A nanobody against a lasso peptide biosynthesis B2 protein

A site built from helix, strand and loop poses a mixed chemical problem. Backbone groups offer hydrogen bonds, nonpolar side chains offer surface to cover, and nearby charges need either water or a partner. The target here is such a site on the lasso peptide biosynthesis B2 protein of Chitinophagia, possibly one domain of it. Every structure and every effect on binding below comes from computation, not measurement.

Target sequence: MGKPVDLHYQISDPSADQLTTLRAVKLALSRCHRYVPWNTECYTQALTARIMLRRRQIPMLLFVGFKKQEAGPLQGHAWTSCGSYILTGYRADLSSYSINGCFL

Starting nanobody sequence: QVQLVESGGGSVQPGGSLRLSCVVSGYSISGLDMGWFRQVPGKGLEWVSGIKSSSGKTYYADSVKGRFTISQDNAKNTVYLQMNSLKPEDTAMYYCAAFMDDDEYDMPRLYWGKGTQVTVSS

Computed backbone of the complex, before any changes:
């Protein structure tokens, strides 16, 4: 998971060159999704993105959070960001997830 | 380039009211999904309320339903959180957040404000 940080911890937006790299990483991750089991994919994608960006010295944050459902258990999710950009784990309802952890 | 600045926090007695504002610069709020979150020191960021720009639909956590109202004023590029019937457990730092698409790089973006403190005590 990485080094825990404050939940409102922020890092600078990536440069134009770094954004080009992030697009390539995003594409590579979408292709890997086709060839792996679909269980726990958001956590797997987040950790894989972390490895790929660490090798390229691009800082990112990994978030873990939960959304309350009308019935049943809390729905957990993991996503990653590089500055303001969401790299993995985007969902249309992501804005309604509570955040319990943030990691470098 | 997108900035969110919260204001309107302060100290009130239980049962009181406050209205938080989140002024957005650098992008039109009509293209954003906006939300309010709050944090008590040592705890997670709790989602409080949201408004989806695509449908105009508003959403609330169970703990604030009937007491809090989210709204927007596109002319002022501002999102509001009207907080009525405040309780001591509403004491927290309140953050505004914006979710947006990025057409240039095809990656969604998330922006946070710096927060505004709300304190509810006798």
């Amino acid at each position: 998971m990485g080094k825990p940080v404050d939940l409102h911890y922020q890092i600078s937006d990536p440069s134009a060159d770094q954004l080009t790299t992030l697009r390539a990483v995003k594409l590579a991750l979408s292709r890997c999704h086709r060839y792996v089991p679909w269980n726990t994919e958001c956590y797997t994608q987040a950790l894989t993105a972390r490895i790929m960006l660490r090798r390229r010295q691009i800082p990112m944050l990994l978030f873990v959070g939960f959304k309350k459902q009308e019935a049943g258990p809390l729905q957990g999710h993991a996503w990653t960001s590089c500055g303001s950009y969401i790299l993995t784990g985007y969902r249309a309802d992501l804005s309604s997830y509570s955040i319990n952890g943030c990691f470098l | 380039q997108v900035q969110l600045v919260e204001s309107g926090g302060g100290s009130v007695q239980p049962g009181g009211s406050l209205r938080l504002s989140c002024v957005v610069s650098g992008y039109s709020i009509s293209g954003l999904d906006m939300g309010w979150f709050r944090q008590v020191p040592g705890k997670g960021l709790e989602w409080v309320s949201g408004i989806k720009s695509s449908s105009g639909k508003t959403y609330y956590a169970d703990s604030v339903k009937g007491r809090f109202t989210i709204s927007q004023d596109n002319a002022k590029n501002t999102v509001y959180l009207q907080m009525n019937s405040l309780k001591p457990e509403d004491t927290a730092m309140y953050y505004c957040a914006a979710f947006m698409d990025d057409d240039e790089y095809d990656m969604p973006r998330l922006y946070w404000g710096k927060g505004t403190q709300v304190t509810v005590s006798s």

Numbering runs sequentially along each chain and follows no antibody scheme. At the start, the binder's framework residues Leu45, Trp47 and Trp112 meet the target's stretch from Ser95 to Ile99. Its third complementarity-determining loop, CDR3, lies across the target's Ser84 to Ile86 and reaches the helix bearing Leu19, Leu22 and Lys26. Each design alters the current lead, initially this starting sequence, and is compared with it.

The binder bearing p.Leu110Asp is predicted to engage the target far less tightly than the current lead does. Leu110, in CDR3, rests on the target's Ile86 and forms a backbone hydrogen bond with Ser84. The variant has no reliable docked arrangement. A short acid is probably costly to strip of water so close to a nonpolar side chain.

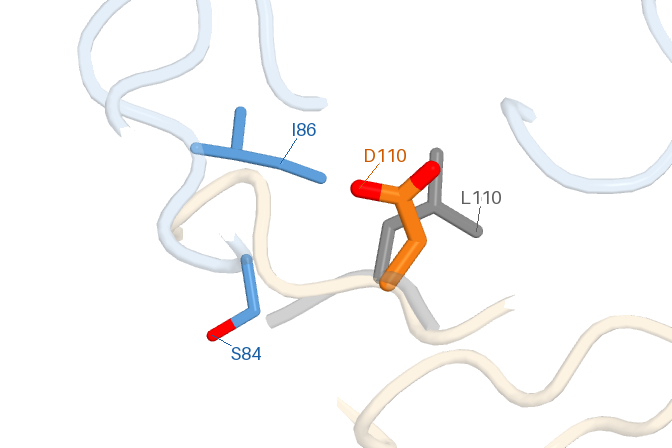
The p.Leu110Asp variant laid onto the earlier pose near Ser84 and Ile86, with the old side chain gray, the new one orange and target residues blue. In every panel, a dashed line is a polar contact in that particular model; a bond that most other predictions lack is treated as absent in the text.

For p.Asp106Gln, the predicted binding outlook is neutral. Both residues hydrogen-bond to the target's Lys26 through the CDR3 backbone, which may explain why the side chain can change. The current lead stays.

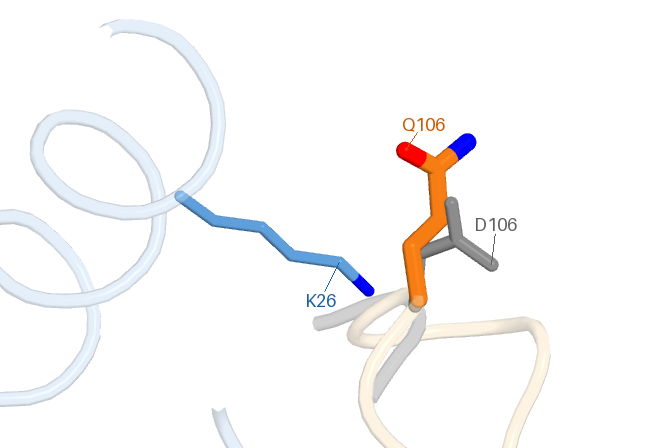
The p.Asp106Gln swap beside the target's Lys26.

After p.Ser53Gly, p.Met107Leu and p.Tyr111Asp together, modelled binding improves. Position 53, in CDR2, has no lasting contact either way. Met107 lies against the target's Leu22, Lys26 and Tyr85, whereas Leu107 lies against Arg23 and Tyr85. Asp111 hydrogen-bonds to the target's Ser84, on which the tyrosine only leans. The binder's Arg109 also stops resting on Ser84 and gains a salt bridge with the target's Asp13. The new polar pairings may help, but no single swap can be credited. All three carry forward in the current lead.

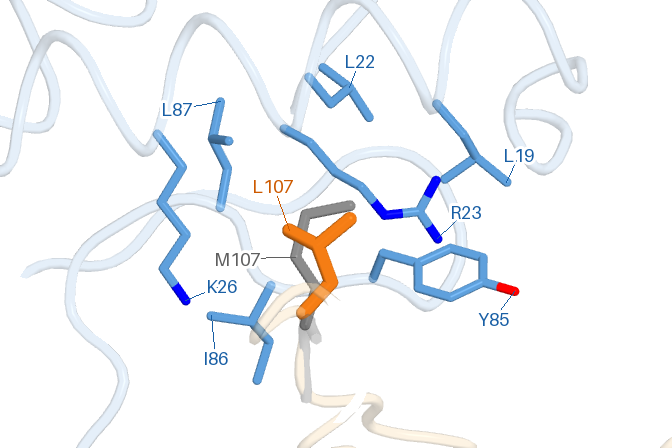
The p.Met107Leu swap among the target's Leu22, Arg23, Lys26 and Tyr85.

Combining p.Asp33Pro, p.Asp106Thr and p.Pro108Ala greatly weakens predicted binding. In the current lead, Asp33 of CDR1 grazes the target's Ala92 and Ser95, and Asp106 now has a salt bridge to Lys26 as well as its backbone bond. Pro108 covers the target's Ile86 and Tyr90 and pairs backbones with Ile86. The variant finds no credible placement. Moving prolines could reshape both loops, though the responsible swap is unknown.

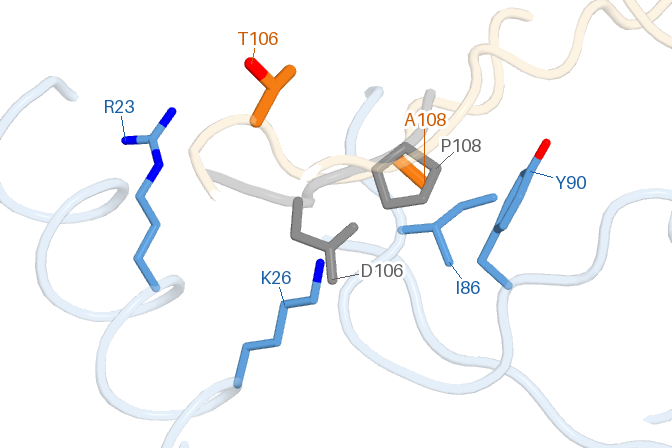
The p.Pro108Ala and p.Asp106Thr swaps near the target's Arg23, Lys26, Ile86 and Tyr90.

The p.Phe99Asp variant is computed to have sharply reduced affinity. Phe99, early in CDR3, sits against Leu94 and Ser95 in a target loop, and with aspartate the complex is no longer convincingly modelled. A small charged group presumably cannot replace that nonpolar cover.

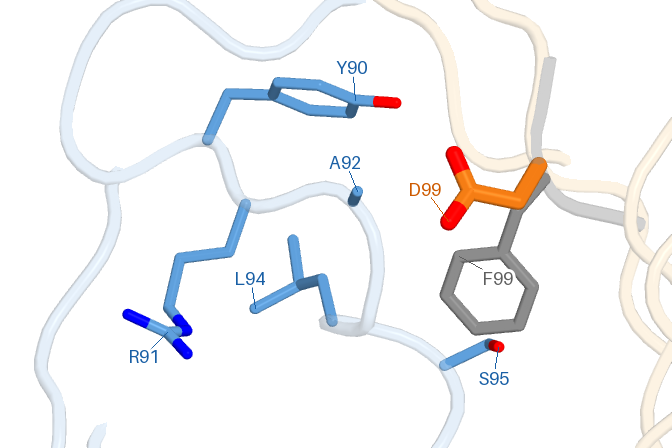
The p.Phe99Asp swap near the target's Tyr90, Leu94 and Ser95.

With p.Arg109Ser, the binder is expected to hold the target much less tightly than the current lead does. Arg109, in CDR3, forms the salt bridge with the target's Asp13 and both lies along and hydrogen-bonds to Tyr85. Serine gives no dependable pose, plausibly because it lacks both the reach and the charge.

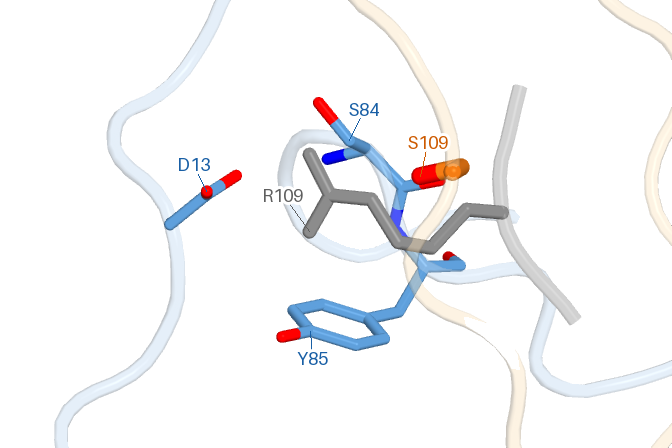
The p.Arg109Ser variant laid onto the earlier pose near the target's Asp13, Ser84 and Tyr85.

For p.Arg109Glu, the predicted outlook is strongly negative. Again no clear binding arrangement emerges. Glutamate restores some length, but it would probably face the target's Asp13 with a like charge.

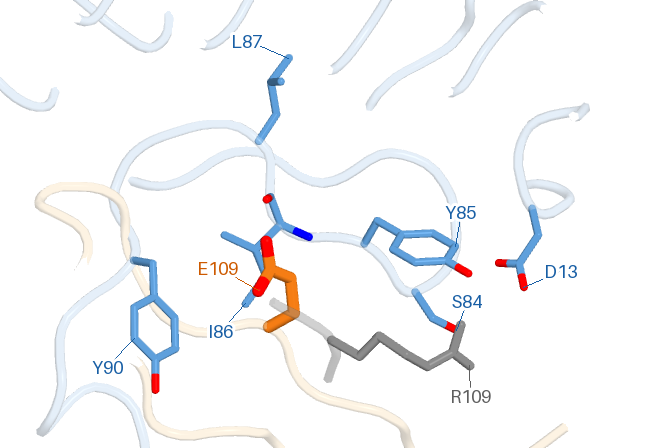
The p.Arg109Glu variant laid onto the earlier pose near the target's Asp13, Ser84 and Tyr85.

After p.Asp106Trp, p.Pro108Met and p.Leu110Ala, modelled binding is greatly reduced. The original residues contact the target's Lys26, Ser84, Ile86 and Tyr90, and the variant cannot be placed with confidence. Added bulk, a loosened loop or lost cover over Ile86 could each contribute, and this design cannot separate them.

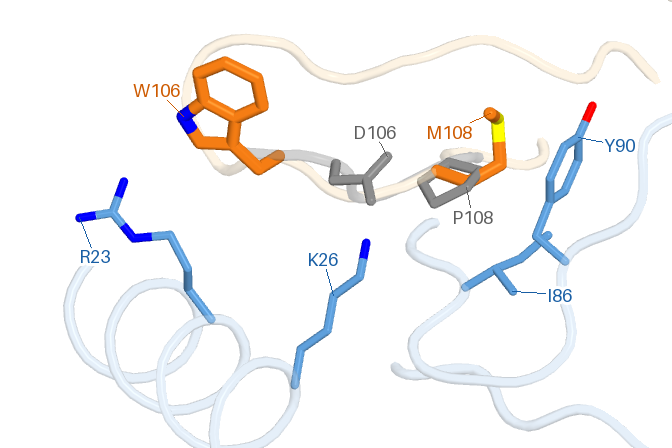
The p.Pro108Met and p.Asp106Trp swaps near the target's Arg23, Lys26, Ile86 and Tyr90.

The swap p.Leu110Arg strengthens predicted binding. Arginine keeps the backbone bond to the target's Ser84 but gives up leucine's contact with Ile86. The binder's Arg109 settles against Ser84 again, while Phe99 leaves the target's Leu94. These contacts do not explain the gain. Given the aspartate result, the position may accept a charge if it is positive or carried on a long, flexible chain. This design becomes the current lead.

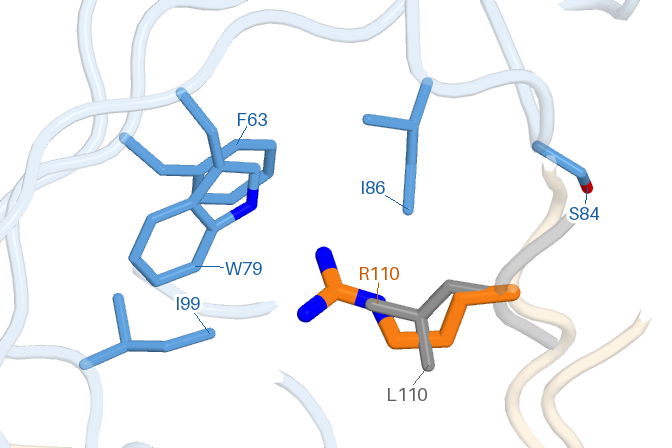
The p.Leu110Arg swap near the target's Trp79, Ser84 and Ile86.

The p.Arg109Leu variant is computed to have far lower affinity, and it lacks a trustworthy pose. Leucine could in principle cover the target's Tyr85, but its side chain can neither hydrogen-bond to it nor pair with Asp13. Taken with serine and glutamate, this suggests that the position needs arginine's combination of reach, positive charge and hydrogen-bond donors.

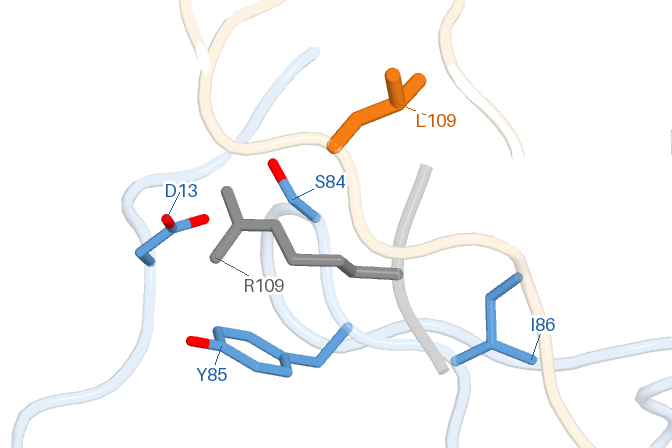
The p.Arg109Leu variant laid onto the earlier pose near the target's Asp13, Ser84 and Tyr85.

The binder bearing p.Lys52Leu, p.Asp102Val and p.Leu107Val is predicted to engage the target less tightly than the current lead does. Lys52, in CDR2, hydrogen-bonds to the backbone of the target's Ala92, whereas leucine only brushes Ser95. Asp102, in CDR3, touches and hydrogen-bonds to the target's Tyr85, whereas valine has no stable contact. Val107 keeps leucine's contacts with Leu22 and Tyr85 and adds Arg23. Elsewhere, the binder gains contacts with Leu94, Tyr90 and Lys26, but its Tyr105 leaves Leu19. The lost hydrogen bonds are a plausible cause, though no swap is isolated.

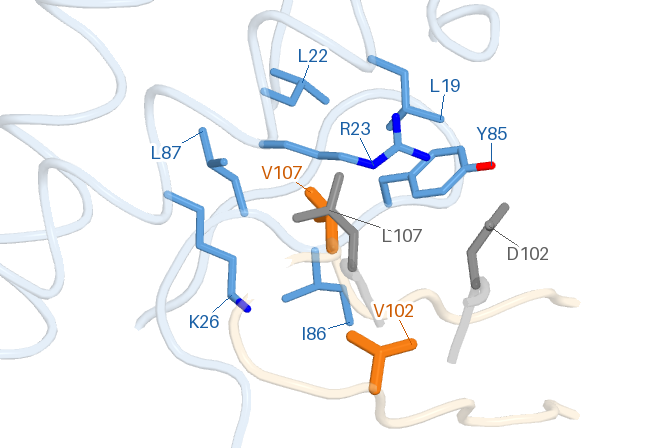
The p.Leu107Val and p.Asp102Val swaps near the target's Leu22, Arg23 and Tyr85.

For p.Glu104Gln, the predicted outlook is neutral. This CDR3 glutamate only skims the target's Arg23, and glutamine makes no regular contact, so the charge seems to contribute little. The swap is not kept.

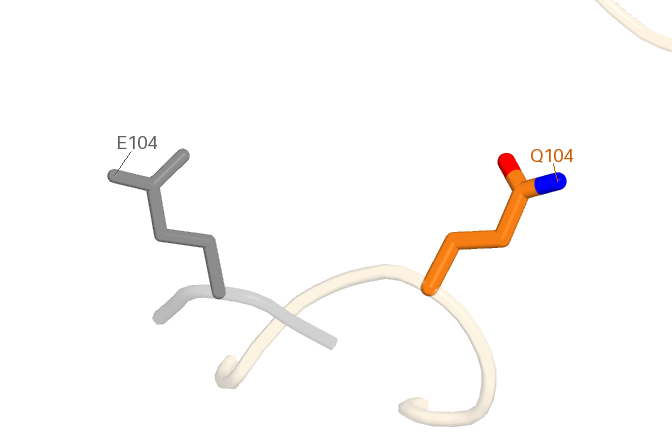
The p.Glu104Gln swap, with the old binder laid onto the new pose and no target residue close enough to draw.

After p.Phe99Leu, modelled binding improves. In the current lead, phenylalanine rests only on the target's Ser95, whereas leucine reaches Tyr90 as well. A smaller, branched hydrocarbon apparently fits better while keeping the nonpolar character that aspartate lacks. Leu99 joins the current lead.

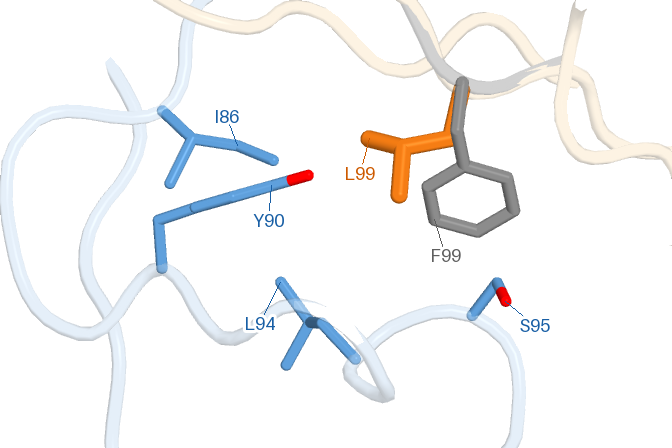
The p.Phe99Leu swap among the target's Ile86, Tyr90, Leu94 and Ser95.

The reversion p.Asp111Tyr leaves predicted binding about as it is. The hydrogen bond to the target's Ser84 gives way to simple packing. The binder's Trp47 gains a bond to the Ser95 backbone and Asp101 meets Tyr90, while Lys52 loses its bond to Ala92. Either residue seems to serve in this background, and Asp111 stays.

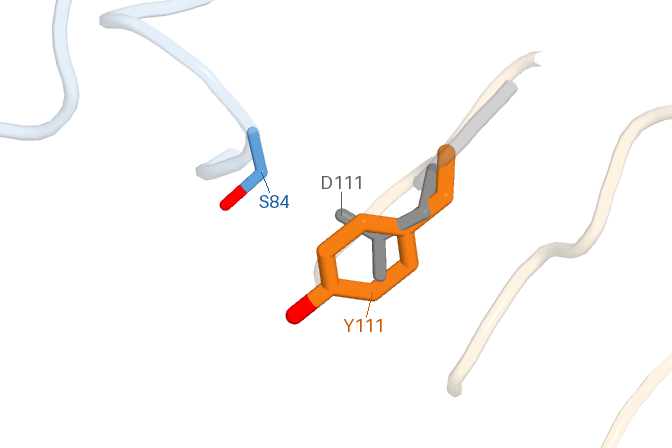
The p.Asp111Tyr swap beside the target's Ser84.

The p.Asp106Glu variant is computed to be roughly neutral for affinity and is set aside. Glutamate keeps the backbone bond to the target's Lys26 but not the salt bridge, and the binder's Leu107 slips off the target's Leu87. As with glutamine, the backbone interaction appears to matter more than the ion pair.

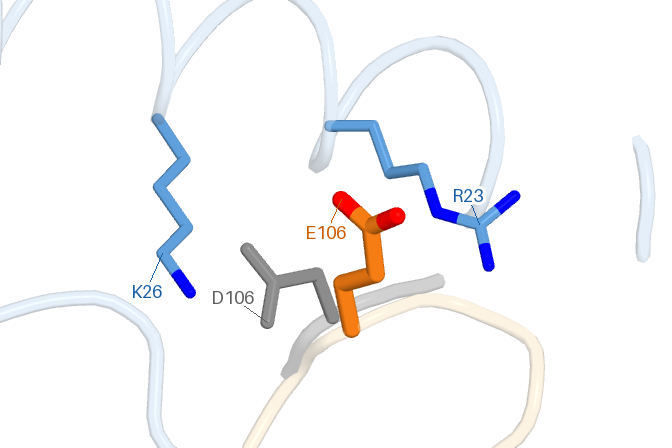
The p.Asp106Glu swap near the target's Arg23 and Lys26.

With p.Leu107His, the binder is expected to hold the target far less tightly than the current lead does. Leu107 now nestles against the target's Leu22 and Leu87, and histidine yields no convincing complex. A flat, polar ring probably suits this aliphatic patch poorly.

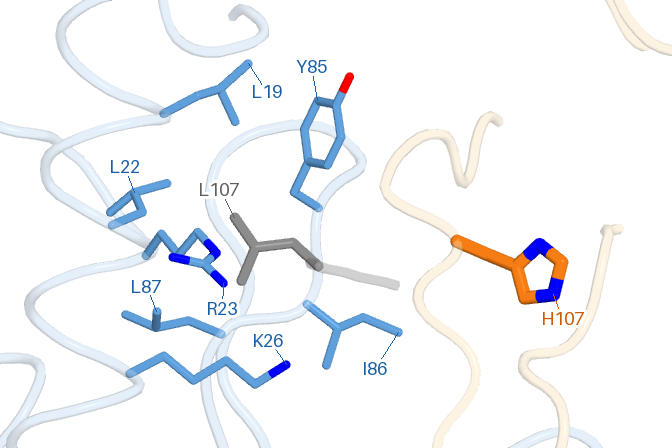
The p.Leu107His variant laid onto the earlier pose near the target's Leu22, Tyr85 and Leu87.

For p.Asp101Tyr, the predicted outlook is neutral. This CDR3 aspartate scarcely reaches the target's Tyr90, whereas tyrosine hydrogen-bonds to Lys26. The binder's Asp106 gains contact with Arg23, but Leu99 loses Ser95 and Leu107 loses Leu87. Gains and losses may cancel, and the current lead stands.

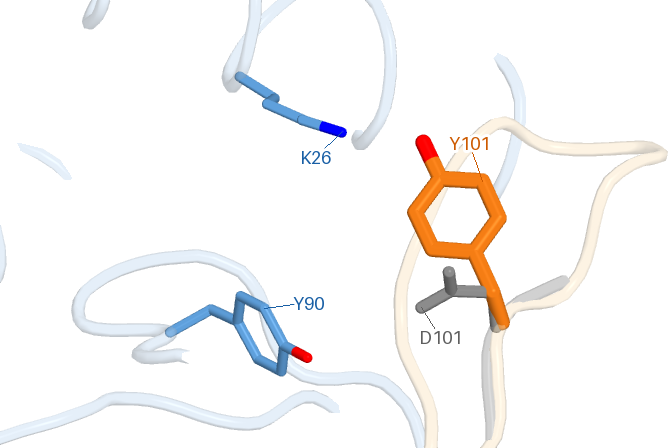
The p.Asp101Tyr swap near the target's Lys26 and Tyr90.

After p.Leu107Arg, modelled binding is greatly reduced. No reliable arrangement replaces leucine's fit against the target's Leu22 and Leu87. Arginine would bring a charge onto nonpolar surface near the target's Lys26. Methionine, leucine and valine all dock from this position, so it appears to need a nonpolar side chain.

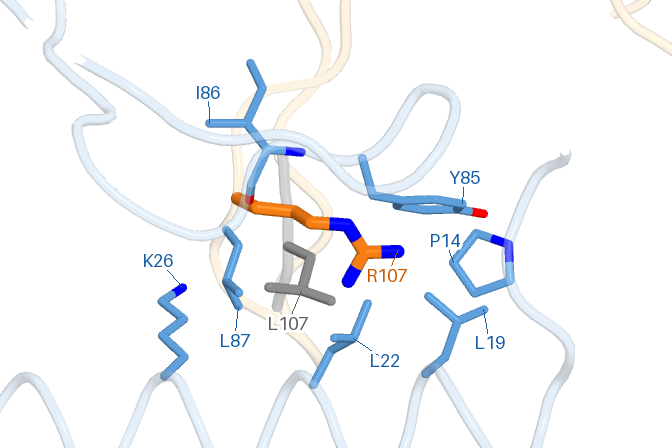
The p.Leu107Arg variant laid onto the earlier pose near the target's Leu22, Lys26 and Leu87.

The swap p.Ser54Lys leaves predicted binding essentially unchanged and is not kept. Neither residue makes a persistent contact from this CDR2 position, which probably explains the tolerance. The binder's Trp47 gains a bond to the target's Ser95 backbone, while Asp106 loses its salt bridge with Lys26.

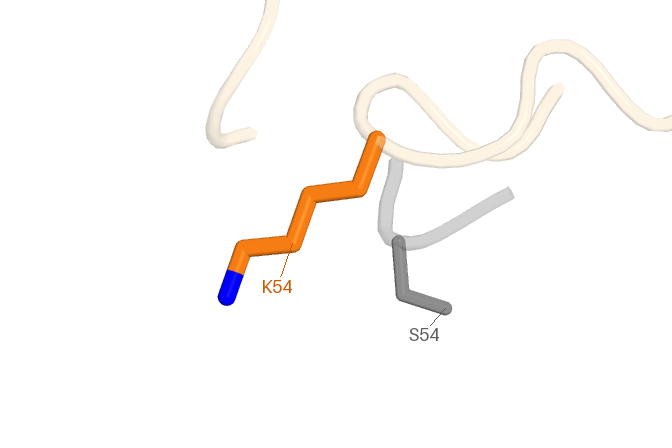
The p.Ser54Lys swap, with no target residue close enough to draw.

The best design overall carries p.Ser53Gly, p.Phe99Leu, p.Met107Leu, p.Leu110Arg and p.Tyr111Asp. It is predicted to bind far better than the starting nanobody, although confidence in its modelled interface is only moderate.

Final nanobody sequence: QVQLVESGGGSVQPGGSLRLSCVVSGYSISGLDMGWFRQVPGKGLEWVSGIKGSSGKTYYADSVKGRFTISQDNAKNTVYLQMNSLKPEDTAMYYCAALMDDDEYDLPRRDWGKGTQVTVSS

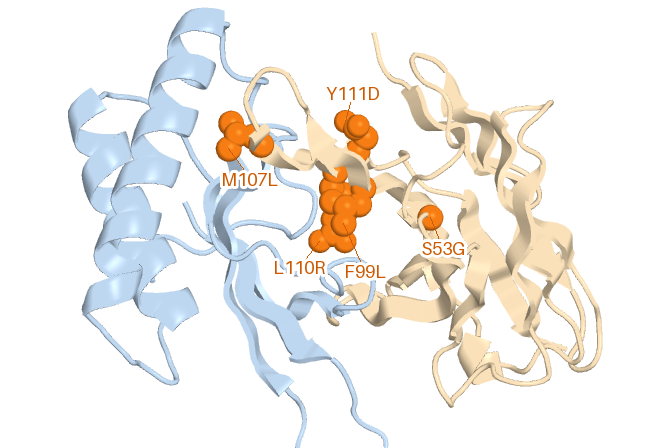
The final complex, with the target pale blue, the binder pale orange and the side chains that differ from the start as orange spheres.

For this target, the predictions favor a CDR3 that pairs its backbone with the target's Ser84 and Ile86 and places specific side chains around them. Binder position 109 favors arginine, directed at Asp13 and Tyr85. Position 107 favors a nonpolar residue such as leucine against Leu22 and Leu87, and position 99 favors leucine against Tyr90 and Ser95. Position 110 does best with arginine, for reasons the contacts leave open. Pro108, Lys52 and Asp102 are prudent to keep, although they change only in combinations. The framework's Leu45, Trp47, Tyr95 and Trp112 supply further contact but are untested.

Binder positions 54, 101, 104, 106 and 111 tolerate the single swaps tried without clear benefit. The predictions disfavor aspartate at 99 or 110, histidine or arginine at 107, and serine, glutamate or leucine in place of Arg109.